Scientist: This site asks a binder to cover exposed hydrophobic side chains while also satisfying the acidic and basic groups around them. The target is a DUF5659 domain-containing protein from unclassified Candidatus Omnitrophota, possibly just one domain of it, and the binder is a nanobody.

Target: MNNSTYSTNDLWLSAFLKAKGLKIIRVEGNNRRAVFVFEDTSNRKELIEEFYNNGSVGVTLIKNAMADLKSAIFNME

Starting nanobody: QVQLVESGGGLVQAGGSLRLSCGASGTTFGIIIMGWYRQASGKQRELVASILDNGRTKYADSVKGRFTISRDNAKNTVYLQMNSLKPEDTAVYYCKADRWDRFGGEDYWGQGTQVTVSS

Computed backbone of the complex, before any changes:
């Protein structure tokens, strides 16, 4: 099985990862345990490091990623 | 920590209108969803309306066409305009805010405001 996943509850990190091309599998929602579940990639650690070290991402990509994640959260209500 | 304060409740005759307000204070950065819930005596709390920070809304079927949720993001305030009120709308109305940070989402609730609709 090639179904490794990466999960985080950080909305801003998730928007960054999505904008960088990681595929989101699902959003699992409840308070304090809501998580964004991604299909993992070999460069995931590198991307997370970039996020915390003043990383760069296309403005339209991050805007769209954030809107998509907020919509997913809203739909789970 | 977020504090929510509701106002605008009261006693009103059937067919009347009320406007509820809820202001958020404290750590308001990251509030993405605000909404109104109600709880009638002896019943479970139910969603009335909610609104995303881009203006997208949801309504309970029982209030569609009569109630309107709106939001002022600059004031961190959500409103519920309630028209054509019916006795079955009598309940305590609670404001809710859903705030997100790097540790995930968290719900905050107001203390509630009573709405009583008389026939």
């Amino acid at each position: 099985m090639n179904n490794s996943t990466y999960s985080t509850n950080d909305l801003w990190l998730s928007a960054f990862l999505k904008a960088k091309g990681l595929k989101i599998i699902r959003v699992e929602g409840n308070n304090r345990r809501a998580v964004f579940v991604f299909e993992d990639t070999s460069n995931r650690k590198e991307l997370i490091e970039e996020f915390y070290n003043n990383g760069s991402v296309g403005v339209t990509l991050i805007k769209n990623a954030m809107a998509d994640l907020k919509s997913a959260i809203f739909n789970m209500e | 920590q977020v504090q929510l304060v509701e106002s605008g409740g009261g006693l009103v005759q059937a067919g009347g209108s009320l406007r509820l307000s809820c202001g958020a204070s404290g750590t308001t950065f990251g509030i993405i969803i605000m909404g109104w819930y109600r709880q009638a005596s002896g019943k479970q709390r139910e969603l009335v309306a909610s609104i995303l920070d881009n203006g997208r809304t949801k309504y309970a079927d029982s209030v569609k066409g009569r109630f309107t949720i709106s939001r002022d993001n600059a004031k961190n305030t959500v409103y519920l305009q309630m028209n054509s009120l019916k006795p079955e709308d009598t309940a305590v109305y609670y404001c809710k805010a859903d705030r997100w940070d790097r540790f995930g989402g968290e719900d905050y609730w107001g203390q509630g405001t009573q709405v009583t609709v008389s026939s």

How do the two meet?

Colleague: Every structure and every effect on binding that we discuss is a computational prediction, not a measurement. Numbering runs sequentially along each chain, with no antibody scheme.

The nanobody's CDR1 and CDR2 loops cover a helical stretch of the target containing K70, S71, I73, F74 and N75, with E77 just beyond. CDR3 sets W100 against target L11, A34, F36 and I73, and also reaches the target loops carrying N9 and N31.

Scientist: The first trial makes S50→G + F103→L in the nanobody. What happens?

Colleague: The pair is expected to hurt, so the starting design stays. In CDR2, S50 hydrogen-bonds to target E77, whereas glycine has no hydroxyl and only grazes target F74. In CDR3, L103 keeps the backbone hydrogen bond to target N9. The lost serine bond is a plausible cause, but the two mutations aren't separated.

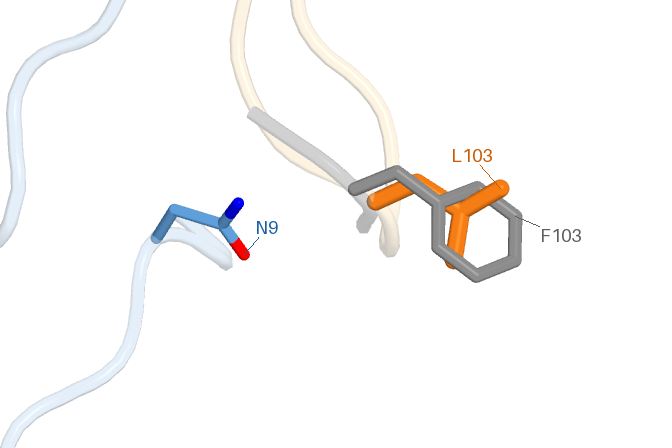
F103→L beside target N9, with the old side chain gray, the new one orange and the target blue. Only one of the repeated predictions is pictured each time, with dashes for its possible hydrogen bonds; some don't hold up in repeat predictions, and the text doesn't count them.

Scientist: What about D53→E in CDR2?

Colleague: It is predicted to boost binding and is carried forward. Either acid lies against target K70 and forms a salt bridge with it, but glutamate is one methylene longer. That reach may let the neighbors settle differently: binder L52 gains contact with target S71, while W100 trades target L11 and F36 for N31. The contacts don't single out a cause.

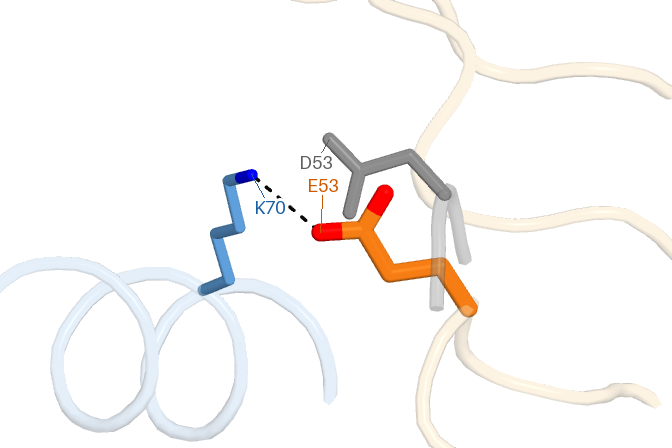
D53→E beside target K70.

Scientist: And F103→L + D107→R, both in CDR3?

Colleague: The calculation strongly disfavors them. In the best design so far, F103 rests against target N9 and D10, and D107 hydrogen-bonds to target N31 and forms a salt bridge with target R32. The variant can't be placed reliably, so its contacts are unknown, though putting a positive charge opposite an arginine could well cause repulsion.

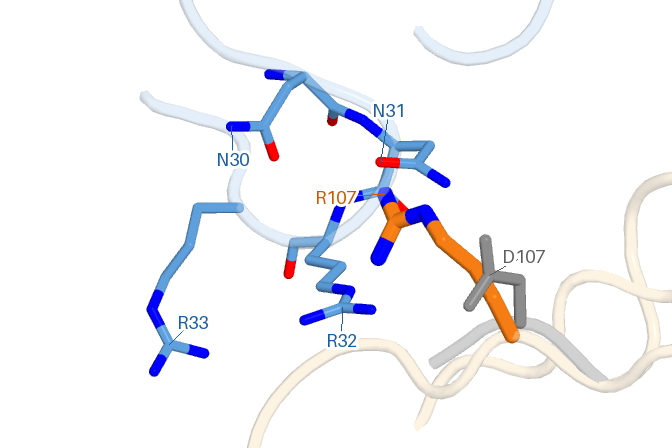
D107→R laid onto the earlier design's pose, with target N30, N31, R32 and R33.

Scientist: How does D101→E + R102→Y + F103→Y fare in the same loop?

Colleague: It is expected to reduce affinity sharply. Binder R102 lies against target D10 and W12 and forms a salt bridge with D10. Tyrosine keeps the W12 contact and a backbone hydrogen bond to target L11, but has no charge to offer the acid. Positions 101 and 103 keep their contacts, making the lost bridge my main suspect.

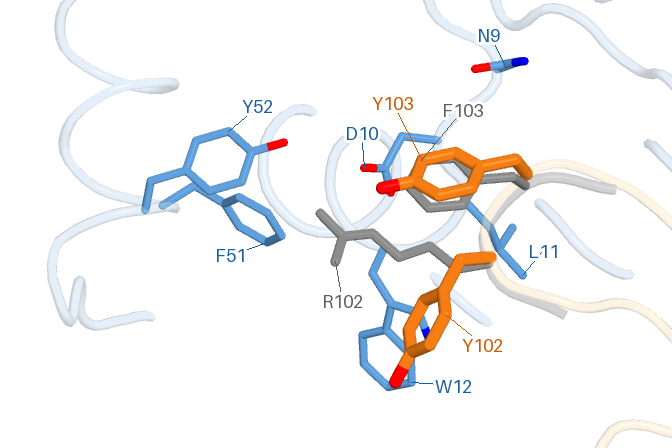
R102→Y + F103→Y with target N9, D10, L11, W12, F51 and Y52.

Scientist: What does W100→Y + G104→A do?

Colleague: This CDR3 pair is favored by the calculation, giving a new best design so far. W100 lies along target N31 through A34 and against I73. The smaller Y100 contacts target L11, R32 and I73 and hydrogen-bonds to the backbone of A34, so a ring with a polar tip may suit this partly hydrophobic spot. A104 only brushes target R32 and R33, but could contribute by stiffening the loop.

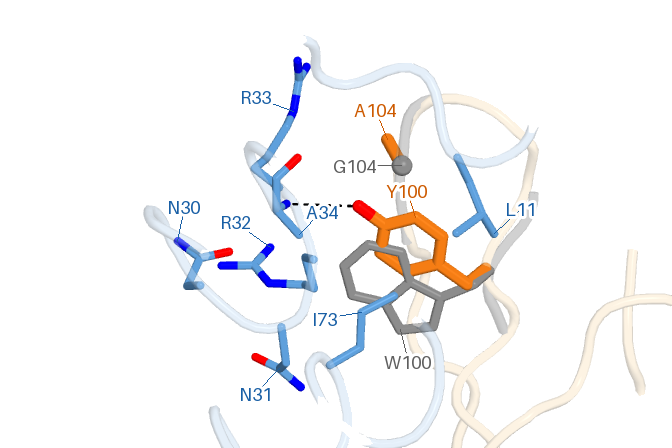
W100→Y + G104→A with target L11, N30 through A34, and I73.

Scientist: On that design, what comes of L52→N + F103→Y + A104→G?

Colleague: Together they are predicted to diminish binding greatly. Beforehand, L52 in CDR2 sits against target K70, S71 and F74, F103 meets target N9 and D10, and A104 skims target R32 and R33. No dependable arrangement emerges for the variant, so contacts can't tell us which mutation matters.

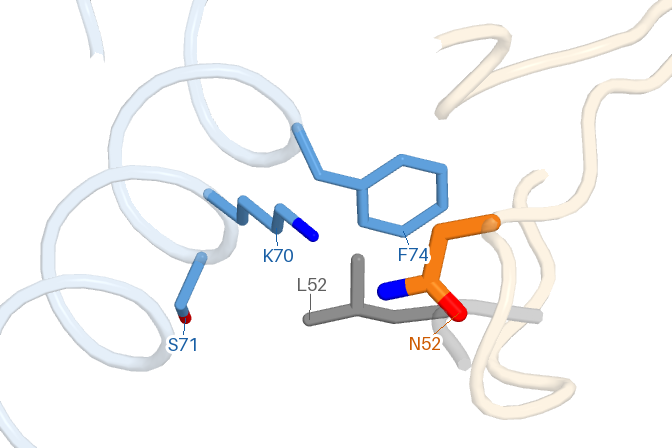
L52→N with target K70, S71 and F74.

Scientist: And F103→Y alone?

Colleague: Predicted binding is essentially unchanged, and F103 stays. Both rings rest against target N9 and D10, and the added hydroxyl seems to find nothing useful to do.

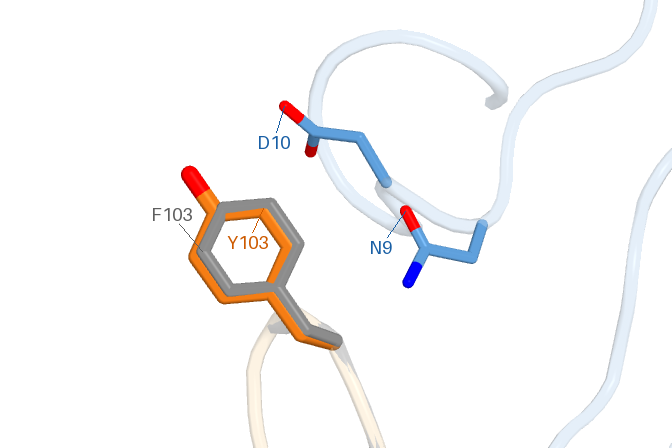
F103→Y beside target N9 and D10.

Scientist: Then what about L52→N + F103→Y?

Colleague: That is expected to hurt badly. N52 retains leucine's contact with target F74 but loses K70 and S71, while Y103 keeps its partners. Nearby, binder S50 loses its bond to target E77, E53 its close fit against target K70, and R56 its contact with target F74. Since F103→Y alone is neutral, this points to asparagine, perhaps because a small polar amide covers the helix less well in this design.

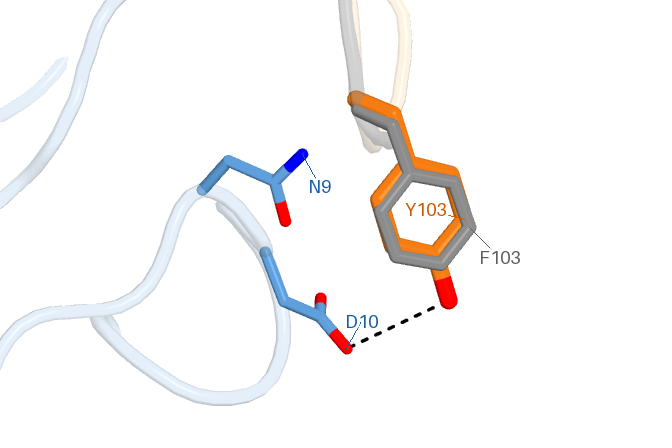
F103→Y, one mutation of the pair, with target N9 and D10.

Scientist: How does L52→N + D98→L + D101→E turn out?

Colleague: The trio is expected to enhance affinity, and all three are carried forward. N52 again keeps only target F74, and E101, like the aspartate before it, hardly reaches target L11. In CDR3, D98 sits near target E77, acid beside acid; leucine removes that pairing and leans on target N31. Relief of repulsion may outweigh a cost at position 52, though no trial isolates it. A mutation that looks costly in one combination can belong to a favored one.

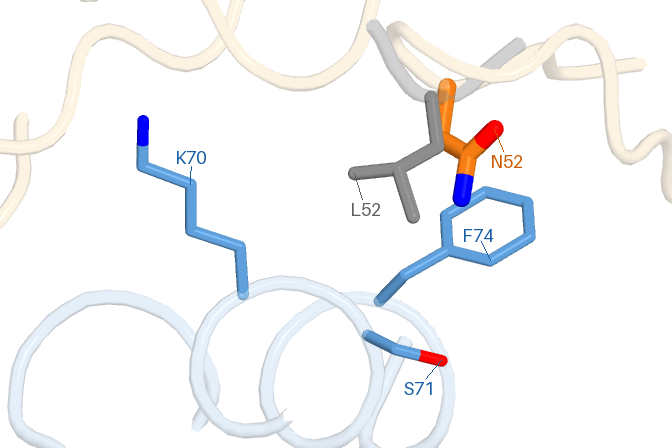
L52→N, one of the three mutations, with target K70, S71 and F74.

Scientist: What if that design takes L98→Y?

Colleague: It is heavily disfavored by the calculation. Tyrosine keeps the contact with target N31, hydrogen-bonds to its backbone and reaches target R32 and I73. However, binder Y100 and D107 stop resting against target R32, and A104 leaves target R33. I infer that the bulky ring makes its contacts at its neighbors' expense.

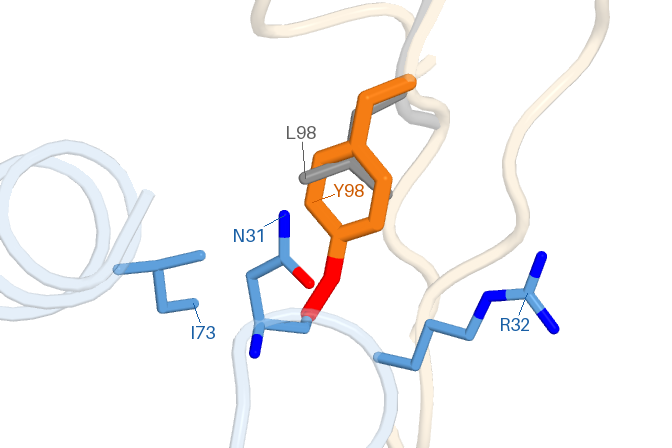
L98→Y with target N31, R32 and I73.

Scientist: And R102→Y + F103→N?

Colleague: These are predicted to diminish binding severely. Y102 keeps the backbone bond to target L11, but arginine's salt bridge and its contacts with target D10 and W12 disappear. N103 touches target N9 without reaching D10 as phenylalanine does. Both positions let go of the same acid, which may explain the result.

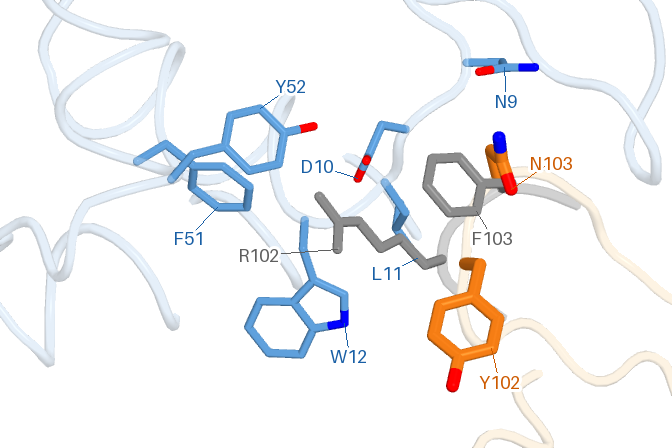
R102→Y + F103→N with target N9 through W12, F51 and Y52.

Scientist: What is the prediction for I33→L + Y100→I + G105→Q?

Colleague: They are expected to reduce affinity a great deal. In CDR1, L33 keeps target F74 and adds E77. I100 retains target L11 and I73 but loses tyrosine's contact with target R32 and its bond to the A34 backbone. Q105 in CDR3 picks up both and keeps glycine's backbone bond to target R32. Perhaps a flexible side chain substitutes poorly for a rigid ring, but three simultaneous mutations leave that open.

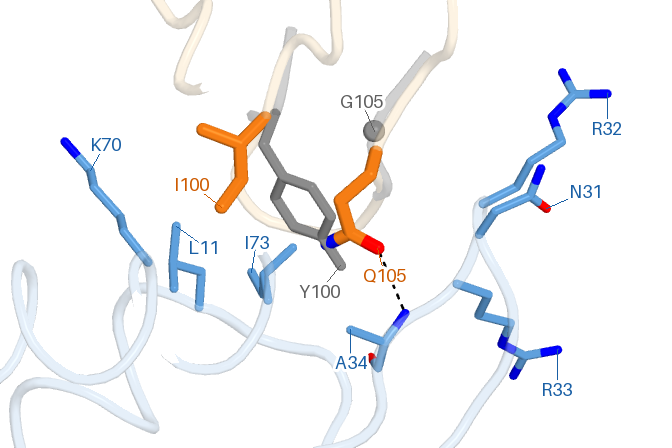
Y100→I + G105→Q with target L11, N31 through A34, K70 and I73.

Scientist: How about I32→Y + S50→T?

Colleague: The calculation disfavors the pair. Binder I32 in CDR1 fits against target K70 and I73, whereas tyrosine finds no lasting partner. T50 meets target F74 in place of serine's hydrogen bond to target E77. The whole nanobody shifts, and its N52 and R56 come away from target F74. Extra bulk at either position might be responsible.

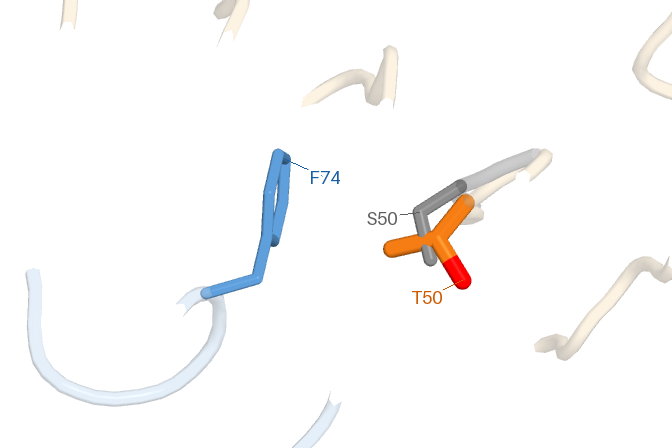
S50→T beside target F74, with the old binder laid onto the new pose.

Scientist: What happens with Y100→W + R102→Y + F103→Y?

Colleague: This set is expected to hurt. W100 still contacts target L11 and I73, with its hydrogen bond going to the backbone of target N31 instead of A34. Y103 stays against target D10 and makes a backbone bond to N9. Y102 again lacks the salt bridge to target D10, a likely cost that the other mutations apparently don't repay.

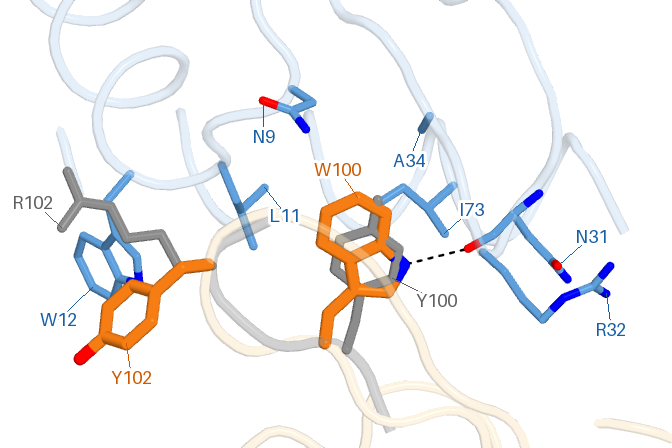
Y100→W + R102→Y with target N9, L11, W12, N31, R32, A34 and I73.

Scientist: And I32→R + R56→P + R102→K, one in each CDR?

Colleague: They are strongly disfavored by the calculation, and no trustworthy complex emerges. The old contacts suggest several hazards. Arginine at binder position 32 would bring positive charge near target K70. Proline can't reproduce R56's hydrogen bonds to target S71 and N75, and it constrains the backbone. Lysine keeps the charge facing target D10 but lacks arginine's flat end group to lay against W12.

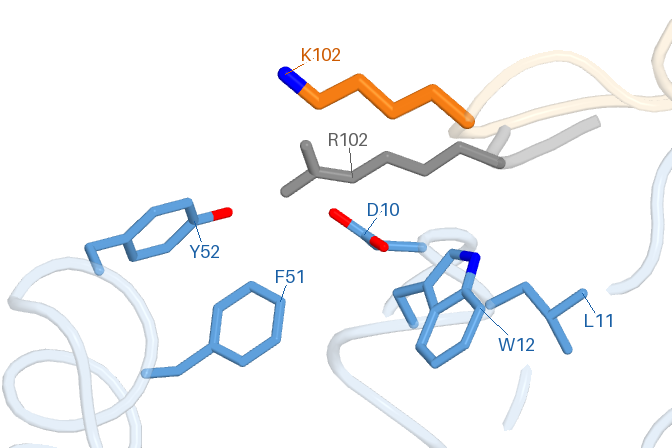
R102→K with target D10, L11, W12, F51 and Y52.

Scientist: What does S50→G + F103→S give?

Colleague: It is predicted to diminish binding substantially. G50 again forfeits the hydrogen bond to target E77, and the small S103 keeps target N9 but loses D10. Binder R56 also loses its hold on target F74 and N75, and K58 its bond to the target E77 backbone. Trimming these side chains seems to loosen two parts of the interface at once.

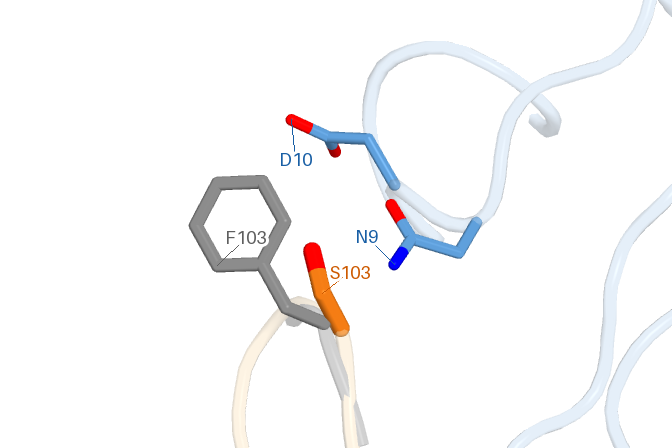
F103→S beside target N9 and D10.

Scientist: How does Y100→Q do by itself?

Colleague: It is expected to hurt greatly, and the nanobody's placement becomes uncertain. Glutamine can form hydrogen bonds, but lacks the ring that tyrosine sets against target L11, R32 and I73. That suggests a polar group alone is insufficient here.

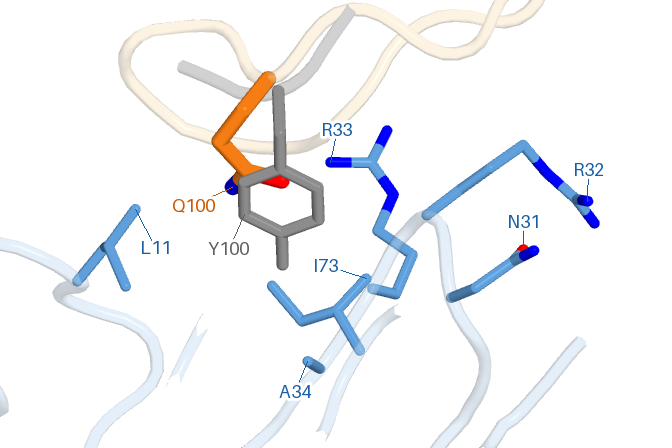
Y100→Q laid onto the earlier design's pose, with target L11, N31 through A34, and I73.

Scientist: And R102→F by itself?

Colleague: This mutation is expected to reduce affinity steeply. Phenylalanine preserves the backbone bond to target L11 and the contact with W12, but loses target D10, salt bridge included. Here position 102 is isolated, which supports the inference from the tyrosine variants that an aromatic ring can't replace the charge pair.

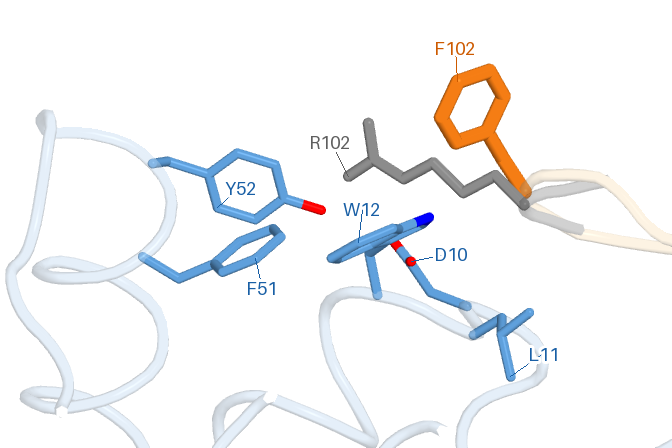
R102→F with target D10, L11, W12, F51 and Y52.

Scientist: What about D107→G?

Colleague: It is disfavored by the calculation. D107 lies against target R32 in a salt bridge, while glycine merely grazes target N31. The nanobody shifts, separating its I32 from target I73, S50 from target E77 and N52 from target F74, although other contacts form along the helix. The bridge may therefore help orient the whole binder.

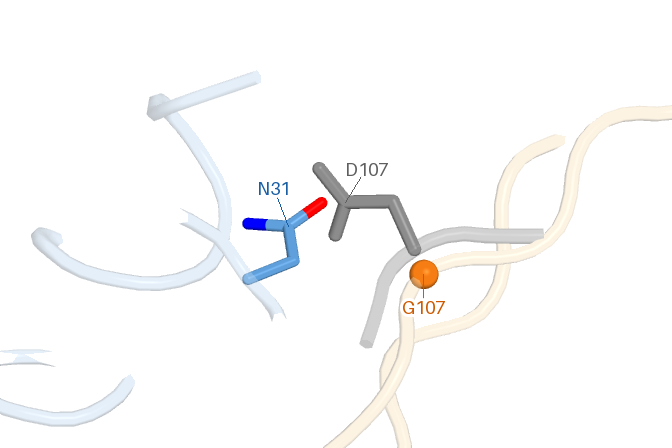
D107→G beside target N31, with the old binder laid onto the new pose.

Scientist: Which design comes out best overall?

Colleague: The one from the ninth trial, carrying L52→N + D53→E + D98→L + W100→Y + D101→E + G104→A. Together these are predicted to boost binding greatly over the start, and the interface is modelled with confidence.

Final nanobody: QVQLVESGGGLVQAGGSLRLSCGASGTTFGIIIMGWYRQASGKQRELVASINENGRTKYADSVKGRFTISRDNAKNTVYLQMNSLKPEDTAVYYCKALRYERFAGEDYWGQGTQVTVSS

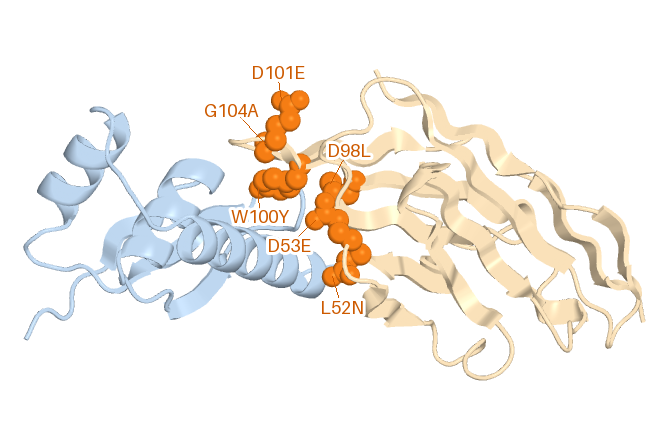
The whole final complex, with the target pale blue, the binder pale orange and side chains that differ from the start as orange spheres.

Scientist: So what does this target want from a binder?

Colleague: The predictions favor a CDR3 with two complementary charges: arginine at 102 for target D10, and aspartate at 107 for target R32. They favor tyrosine at 100, with its ring among target L11, R32 and I73 and a hydrogen bond to the A34 backbone. Either phenylalanine or tyrosine suits 103, beside target N9 and D10. At 98, the favored design has a neutral, moderately sized leucine.

Along the target helix, the favored arrangement has binder I32 and I33 covering target I73 and F74, E53 pairing with target K70, and R56 bonding to target S71 and N75. Binder S50, K58 and K96 supply polar partners for target E77. Asparagine at 52 is favored only in company with L98 and E101, so it isn't a general recommendation.

The predictions argue against removing either CDR3 salt bridge, giving up the ring at 100, or crowding 98 with tyrosine. Less directly, they also argue against an acid near target E77 and against shrinking binder positions 50 and 103.